The target is a putative HIRAN domain protein from a viral metagenome: MVEERKALYEFHVAGVQHHKLHTCIEEIKVGDILTLTSEPTNRFDPNAVRVEFESINQDSGIMLGYVPAAKGDYSTKVSAAMMTRRLRCEVLELNPEAKTWEQLKVGIFDEDEVPPGN

The starting binder is a nanobody: DVQLVESGGGLVNPGGSLRLSCAASGRTFSELSMGWFRQAPGKEREFVVAINPKGRTADAVSLEGRFTISRDNAKNTVYLQINSLRPEDTAVYYCASYTGGFSGGYFEEEDIDYWGQGTLVTVSS

Predicted structure:
Amino acid sequence: MVEERKALYEFHVAGVQHHKLHTCIEEIKVGDILTLTSEPTNRFDPNAVRVEFESINQDSGIMLGYVPAAKGDYSTKVSAAMMTRRLRCEVLELNPEAKTWEQLKVGIFDEDEVPPGN
Amino acid sequence: DVQLVESGGGLVNPGGSLRLSCAASGRTFSELSMGWFRQAPGKEREFVVAINPKGRTADAVSLEGRFTISRDNAKNTVYLQINSLRPEDTAVYYCASYTGGFSGGYFEEEDIDYWGQGTLVTVSS
């Protein structure tokens, strides 16, 4: 029996068309772990959180996009949770042929609350 | 639901100015990002300018700062000031909105939940 982990949040990464997902989308796999980086200097969203891919083929992380601030208020929720928890950002869906706002779906998990058997 | 009603469109001479208004009905105006798109005949709809709930603004670089947005939360209204009008500014202007802020600084058409009916601006030549 496989125990299902529950994400704290699930969403599509925002703004990928403005960043470099297209350069590495073939390299990314479902289940890959992405890096969350707070960007409190963001002029438009002080709760902004960058989503980055650590490519084996590059020296630094590749900027993919942002935790969305539109709709579900995820930038506020994720940035707040990052201050008190260790979070894991895992690729749930990758759809290179889809519209940009549907190409990369991620789940946010609390590393400290991993279910038994993981 | 939010309803958006534009007004202020019309015929203007080149070099003139025009102010468009977008009145929003509903209980959540202060939580909305509001913006303007335009569609010229035979062209794709394009982003013009937007303002988020905190009052930060973003505009299309190609418009050279001639378009300014402001909001009046007491009147549930956003305004678009268009200066130095050119014939290529002739278009239907649409008010657009969604709840929440700019994701990473972007006002994206795919996030829009509510559209106005549009108001026509014609710049004579």

The site is mostly loops, with some helix and strand. It offers aromatic surfaces at target Phe44, Tyr66 and Trp101, a polar patch from Gln17 to His19, and a loop running through Pro68, Ala69, Ala70 and Lys71. The nanobody meets it with CDR2 and CDR3. Numbering is sequential along each chain and follows no antibody scheme. All structures and binding outcomes here are computed, not measured.

We begin with A58T in CDR2, where the alanine has no steady contact with the target. Might this design be expected to bind more poorly than the starting one? No, it should bind better, and it becomes the baseline, the best design so far, on which the next is built. Thr58 rests against target Phe44, so the larger side chain probably closes a gap.

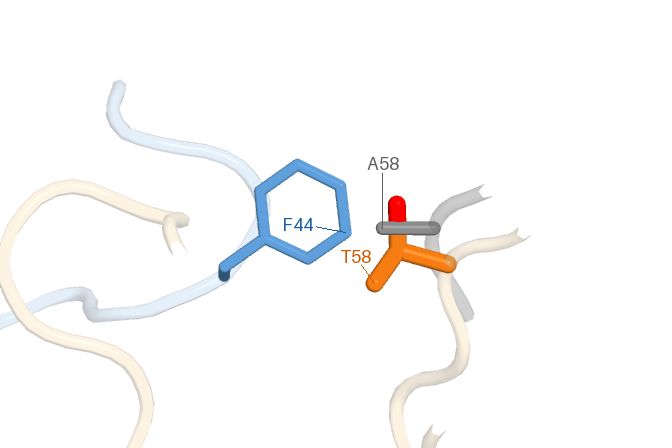
A58T beside target Phe44, with the old side chain gray, the new one orange and the target blue. Only one of the repeated predictions is pictured each time, with dashes for its possible hydrogen bonds; some don't hold up in repeat predictions, and the text doesn't count them.

E108L replaces a CDR3 glutamate that hydrogen-bonds to target Gln17 and His18. Is it predicted to improve on the baseline? No, it is a step backward. Leucine settles against target Ala14 and Gly15, which apparently does not repay the lost hydrogen bonds.

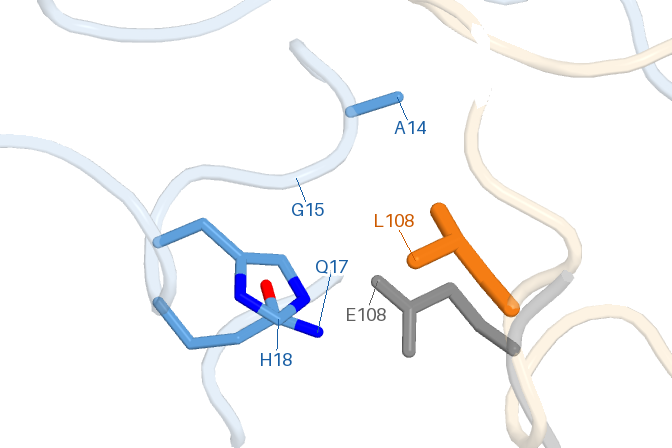
E108L with target Ala14, Gly15, Gln17 and His18.

Now take G100Y with S103A. In CDR3, Gly100 grazes target Ala69 to Lys71, while Ser103 lies against target Pro68 and hydrogen-bonds to the backbone of Ala69 and Ala70. True or false: this pair would favor binding? False; predicted binding is far worse, with no reliable pose. Crowding by tyrosine or loss of the serine hydroxyl could be responsible.

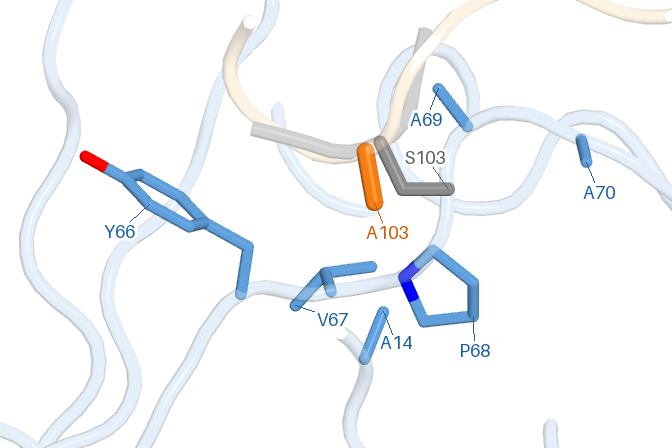
S103A with target Pro68, Ala69 and Ala70.

Consider R56G, Y98L, G101S and S103G together. Binder Arg56 brushes target Arg43 and Phe44, while binder Tyr98 leans on target Ala70, binder Gly101 bonds backbone to backbone with target Ala69, and Ser103 holds that same loop. Would these substitutions hurt the binder's grip? Yes, it is predicted to weaken greatly. No dependable pose emerges, so the cause stays open.

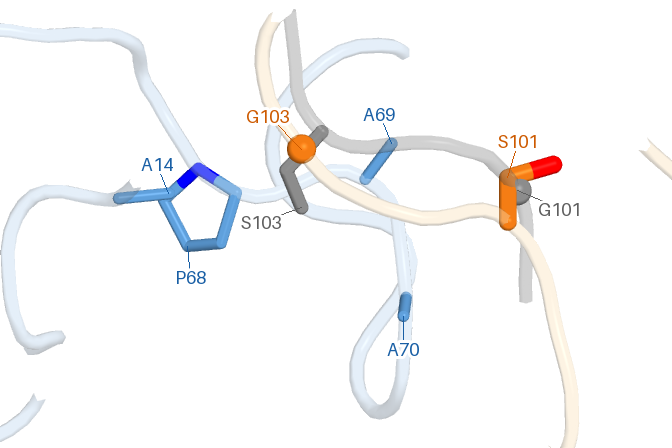
S103G and G101S with target Pro68, Ala69 and Ala70.

Next come R56Y, G101R, F102M and E110Q. Arg56 and Gly101 sit as just described, binder Phe102 lies against target Phe44, and binder Glu110 hydrogen-bonds to target Gln17 and touches Trp101. Might we expect poorer binding? No, it should be better, and all four enter the baseline.

Arg101 forms salt bridges with target Asp45 and Asp73 and hydrogen bonds with Ser75 and Thr76. Binder Tyr56 covers target Arg43 and Phe44, while Met102 and Gln110 keep their predecessors' packing partners. Some contacts lapse, including that of binder Thr58. Placing a positive charge between two carboxylates is an attractive explanation, though no substitution is tested alone.

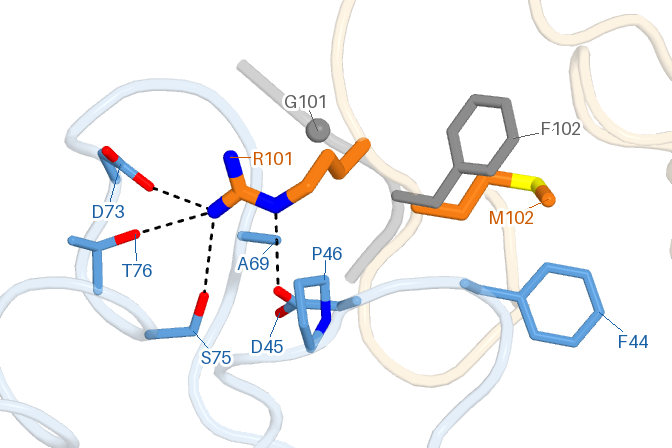
G101R and F102M with target Phe44, Asp45, Asp73, Ser75 and Thr76.

What about Y98Q with E108D? Binder Tyr98 rests on target Ala70, and binder Glu108 now touches target Ala14 and bonds to the backbone of Gly15. Would you predict an improvement? Yes, the computed gain is large, and both are carried forward. Asp108 hydrogen-bonds to target Gln17 and His18, while Gln98 hardly reaches Ala70. Binder Thr58 regains target Phe44, and binder Arg101 and Ser103 bond to the backbone of target Ala70. The shorter acid may fit the polar patch better, or removing the tyrosine may let CDR3 settle.

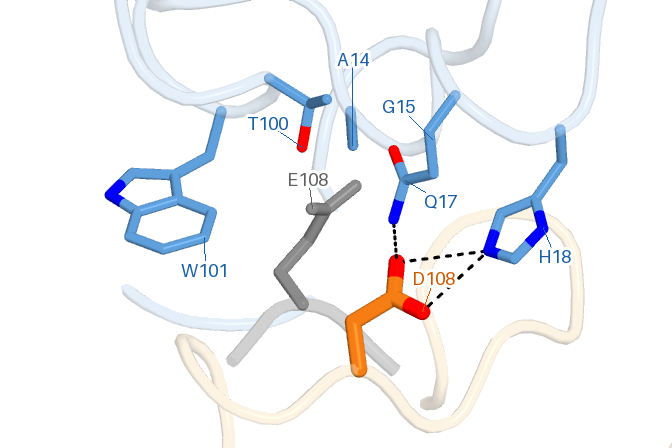
E108D with target Ala14, Gly15, Gln17 and His18.

M102V changes the methionine lying against target Phe44. True or false: this would favor binding? False; it is predicted to disfavor binding strongly. Valine still touches Phe44, but binder Tyr56 loses that ring, and binder Arg101 and Ser103 lose their bonds to target Ala70. A short, branched side chain may meet the ring only by shifting its neighbors.

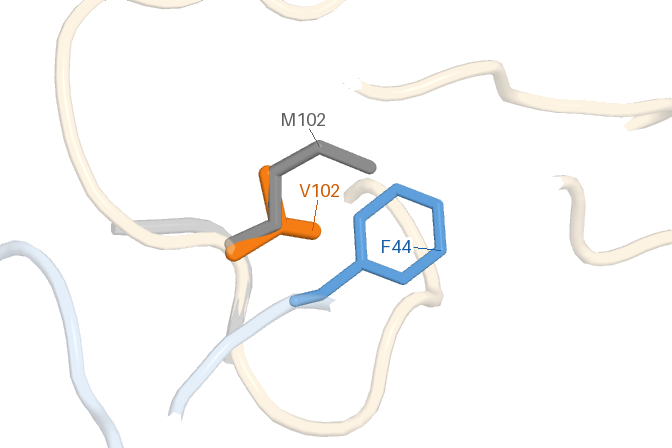
M102V beside target Phe44.

G104V puts a side chain on a CDR3 glycine whose backbone hydrogen-bonds to target Asn42. Would it hurt the grip? Yes, modelled binding falls sharply, and the binder cannot be placed with confidence. Valine may lack room, or may resist a backbone shape that glycine adopts easily.

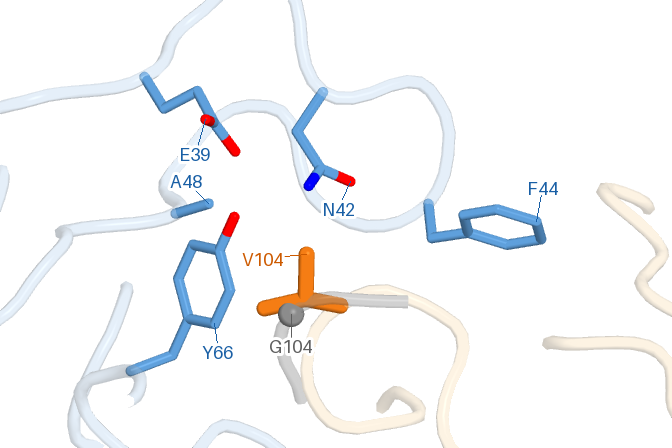
G104V with target Asn42, Phe44 and Tyr66.

R101P and M102F replace the arginine bridging target Asp45 and Asp73 and the methionine on target Phe44. Might this design bind more poorly? Yes, much poorer binding is expected. Phe102 still meets the ring, but Pro101 merely touches Asp45, with no salt bridges or hydrogen bonds. Since earlier baselines accommodate Phe102, proline is the likelier cause.

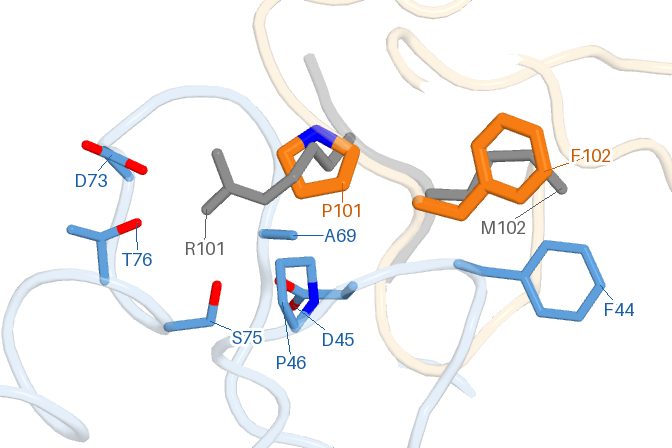
R101P and M102F with target Phe44, Asp45 and Asp73.

Suppose we combine Y56R, M102K, Y106V and D113Y. Binder Tyr56 and Met102 both touch target Phe44. Binder Tyr106 nestles against target His18, His19 and Tyr66, hydrogen-bonding to His19, and binder Asp113 pairs with target Lys71. Is an improvement predicted? No, a large step backward, without a trustworthy pose. Giving up aromatic packing and a salt bridge together may be too costly.

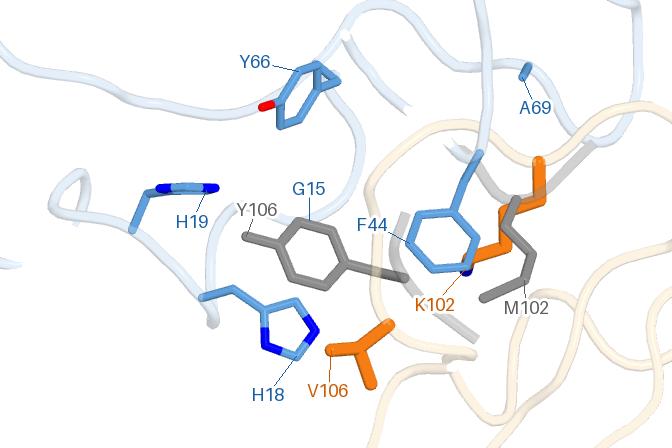
Y106V and M102K, laid onto the baseline's pose, with target His18, His19, Phe44 and Tyr66.

Now take Q98D, R101S, D108E and Q110E. In that order, the old residues skim target Ala70, bridge Asp45 and Asp73, bond to Gln17 and His18, and rest on Trp101. True or false: this set would favor binding? False; the prediction is far worse, and the pose is uncertain. Removing arginine while adding negative charge plausibly suits the target's aspartates poorly.

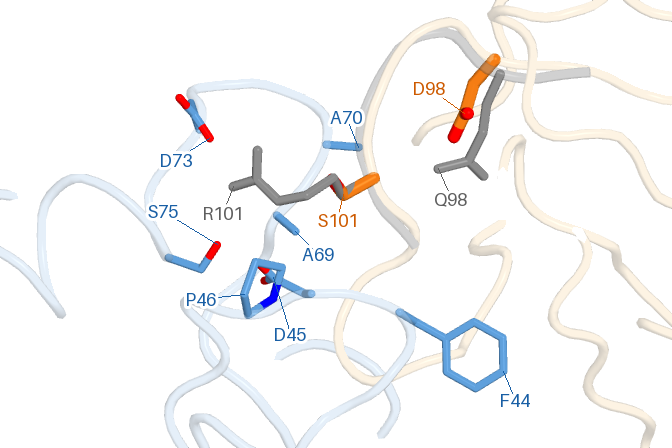
R101S and Q98D with target Asp45, Ala70 and Asp73.

Y56Q, Q98N, G104R and Y106M alter, respectively, the packing on target Arg43 and Phe44, a faint touch on Ala70, the bond to Asn42, and the contacts with His18, His19 and Tyr66. Would they loosen the binder's hold? Yes, severely, according to the prediction. There is no reliable pose to inspect, although arginine may face the same difficulty as valine at binder position 104.

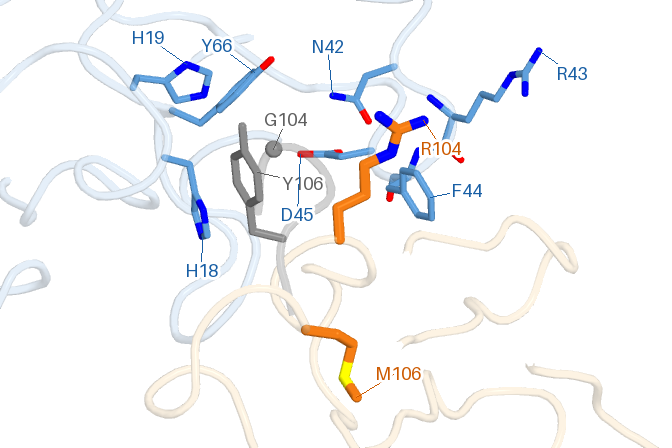
G104R and Y106M, laid onto the baseline's pose, with target His18, His19, Asn42 and Tyr66.

G104D with Q110E changes the glycine bonded to target Asn42 and the glutamine on target Trp101. Should we expect poorer binding? Yes, far poorer. Glu110 stays on Trp101, and Asp104 trades Asn42 for a hydrogen bond to target His19 and contact with Tyr66. Meanwhile binder Ser103 loses its hold on target Pro68 and Ala70, suggesting that the new contacts come at the price of a displaced loop.

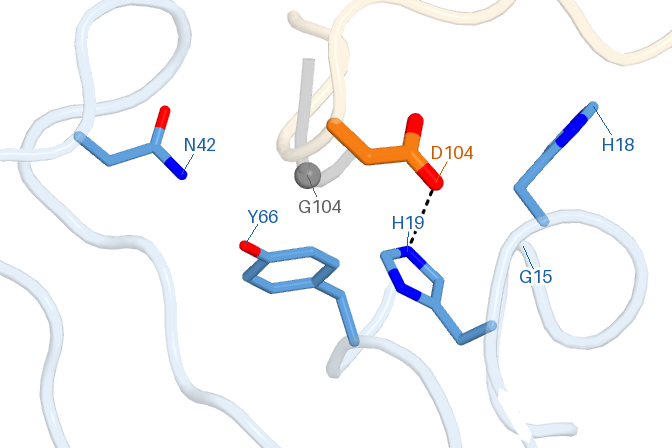
G104D with target His19, Asn42 and Tyr66.

Consider Y56T, G100S, G104A and Y106M. The two tyrosines lie on the target's Phe44 and histidine patches respectively, while Gly100 skims target Ala70 and Gly104 bonds to target Asn42. Is this design predicted to beat the baseline? No, it falls far behind. All four new residues find packing partners, with Ala104 on target Tyr66, but hydrogen bonds to target Asn42 and His19 disappear. The packing perhaps cannot replace those bonds.

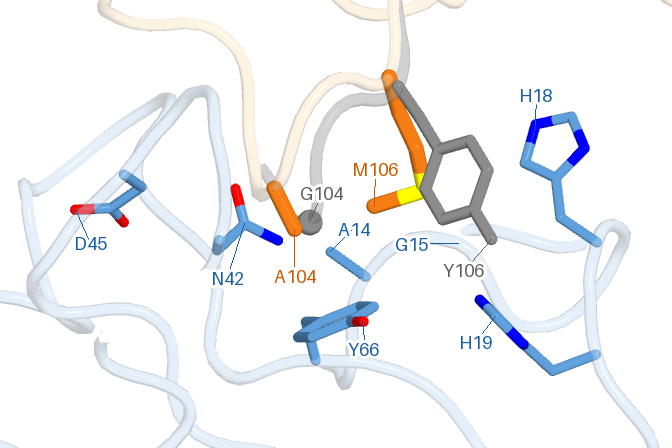
Y106M and G104A with target His18, His19, Asn42 and Tyr66.

N52W replaces a CDR2 asparagine that bonds to the backbone of target Arg43 and touches Phe44. True or false: tryptophan would favor binding? False; a large loss is predicted. Trp52 still meets Phe44, but the Arg43 bond goes, as does the bond from binder Gly104 to target Asn42. This spot seems to suit a small polar residue.

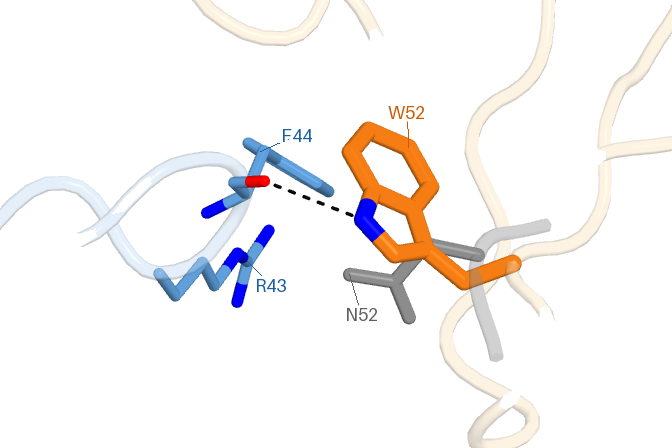
N52W with target Arg43 and Phe44.

S103F and D113N replace the serine holding target Pro68 to Ala70 and the aspartate paired with target Lys71. Would they hurt the grip? Yes, it is expected to weaken greatly, and no convincing pose is found. Phenylalanine lacks the hydroxyl and may crowd the loop, while asparagine lacks the charge; either could matter.

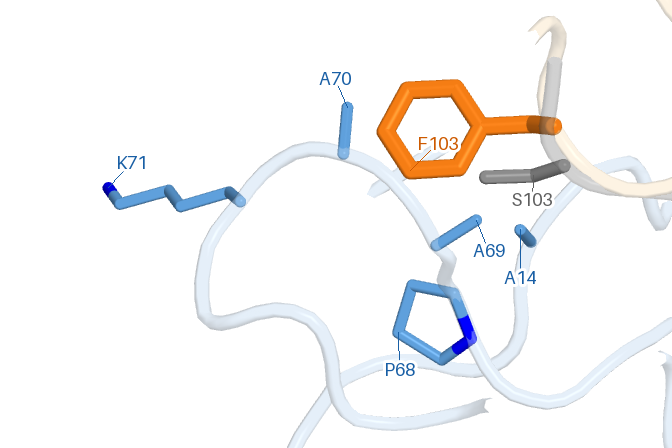
S103F with target Pro68, Ala69, Ala70 and Lys71.

The best design carries A58T, R56Y, G101R, F102M, E110Q, Y98Q and E108D. It has a confidently modelled interface and is predicted to bind far better than the starting nanobody. Its sequence is: DVQLVESGGGLVNPGGSLRLSCAASGRTFSELSMGWFRQAPGKEREFVVAINPKGYTTDAVSLEGRFTISRDNAKNTVYLQINSLRPEDTAVYYCASQTGRMSGGYFDEQDIDYWGQGTLVTVSS

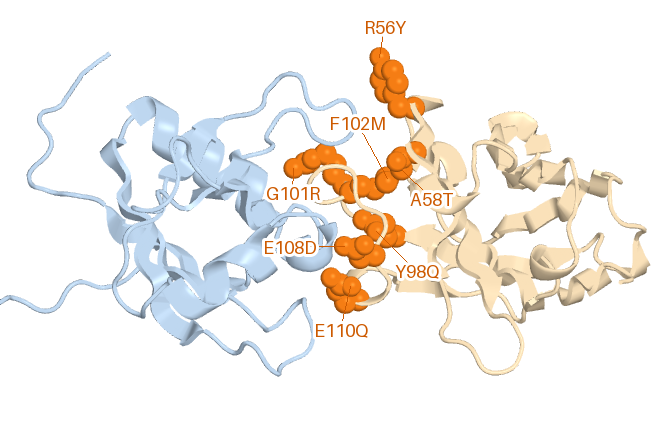
The whole final complex, with the target pale blue, the binder pale orange and side chains that differ from the start as orange spheres.

What, then, does this target want? The predictions favor surrounding target Phe44 with a small polar Asn52, an aromatic Tyr56, a compact Thr58 and a flexible Met102. In CDR3 they favor arginine at 101 for target Asp45 and Asp73, tyrosine at 106 for target His18, His19 and Tyr66, and a short acid at 108 for target Gln17 and His18. Binder Ser103 and Gly104 supply hydrogen bonds with little bulk, while binder Gln110, Asp111 and Asp113 meet target Trp101, Ala70 and Lys71 respectively. Many of these preferences rest on grouped substitutions and remain tentative.

The clearest things to avoid, each tested alone, are tryptophan at binder position 52, valine at 102 or 104, and leucine at 108. Every design that replaces Ser103, Gly104, Tyr106, Asp113 or the acquired Arg101 is also predicted to bind far worse. Overall, the predictions favor adding contacts while keeping the middle of CDR3 compact and its polar partners within reach.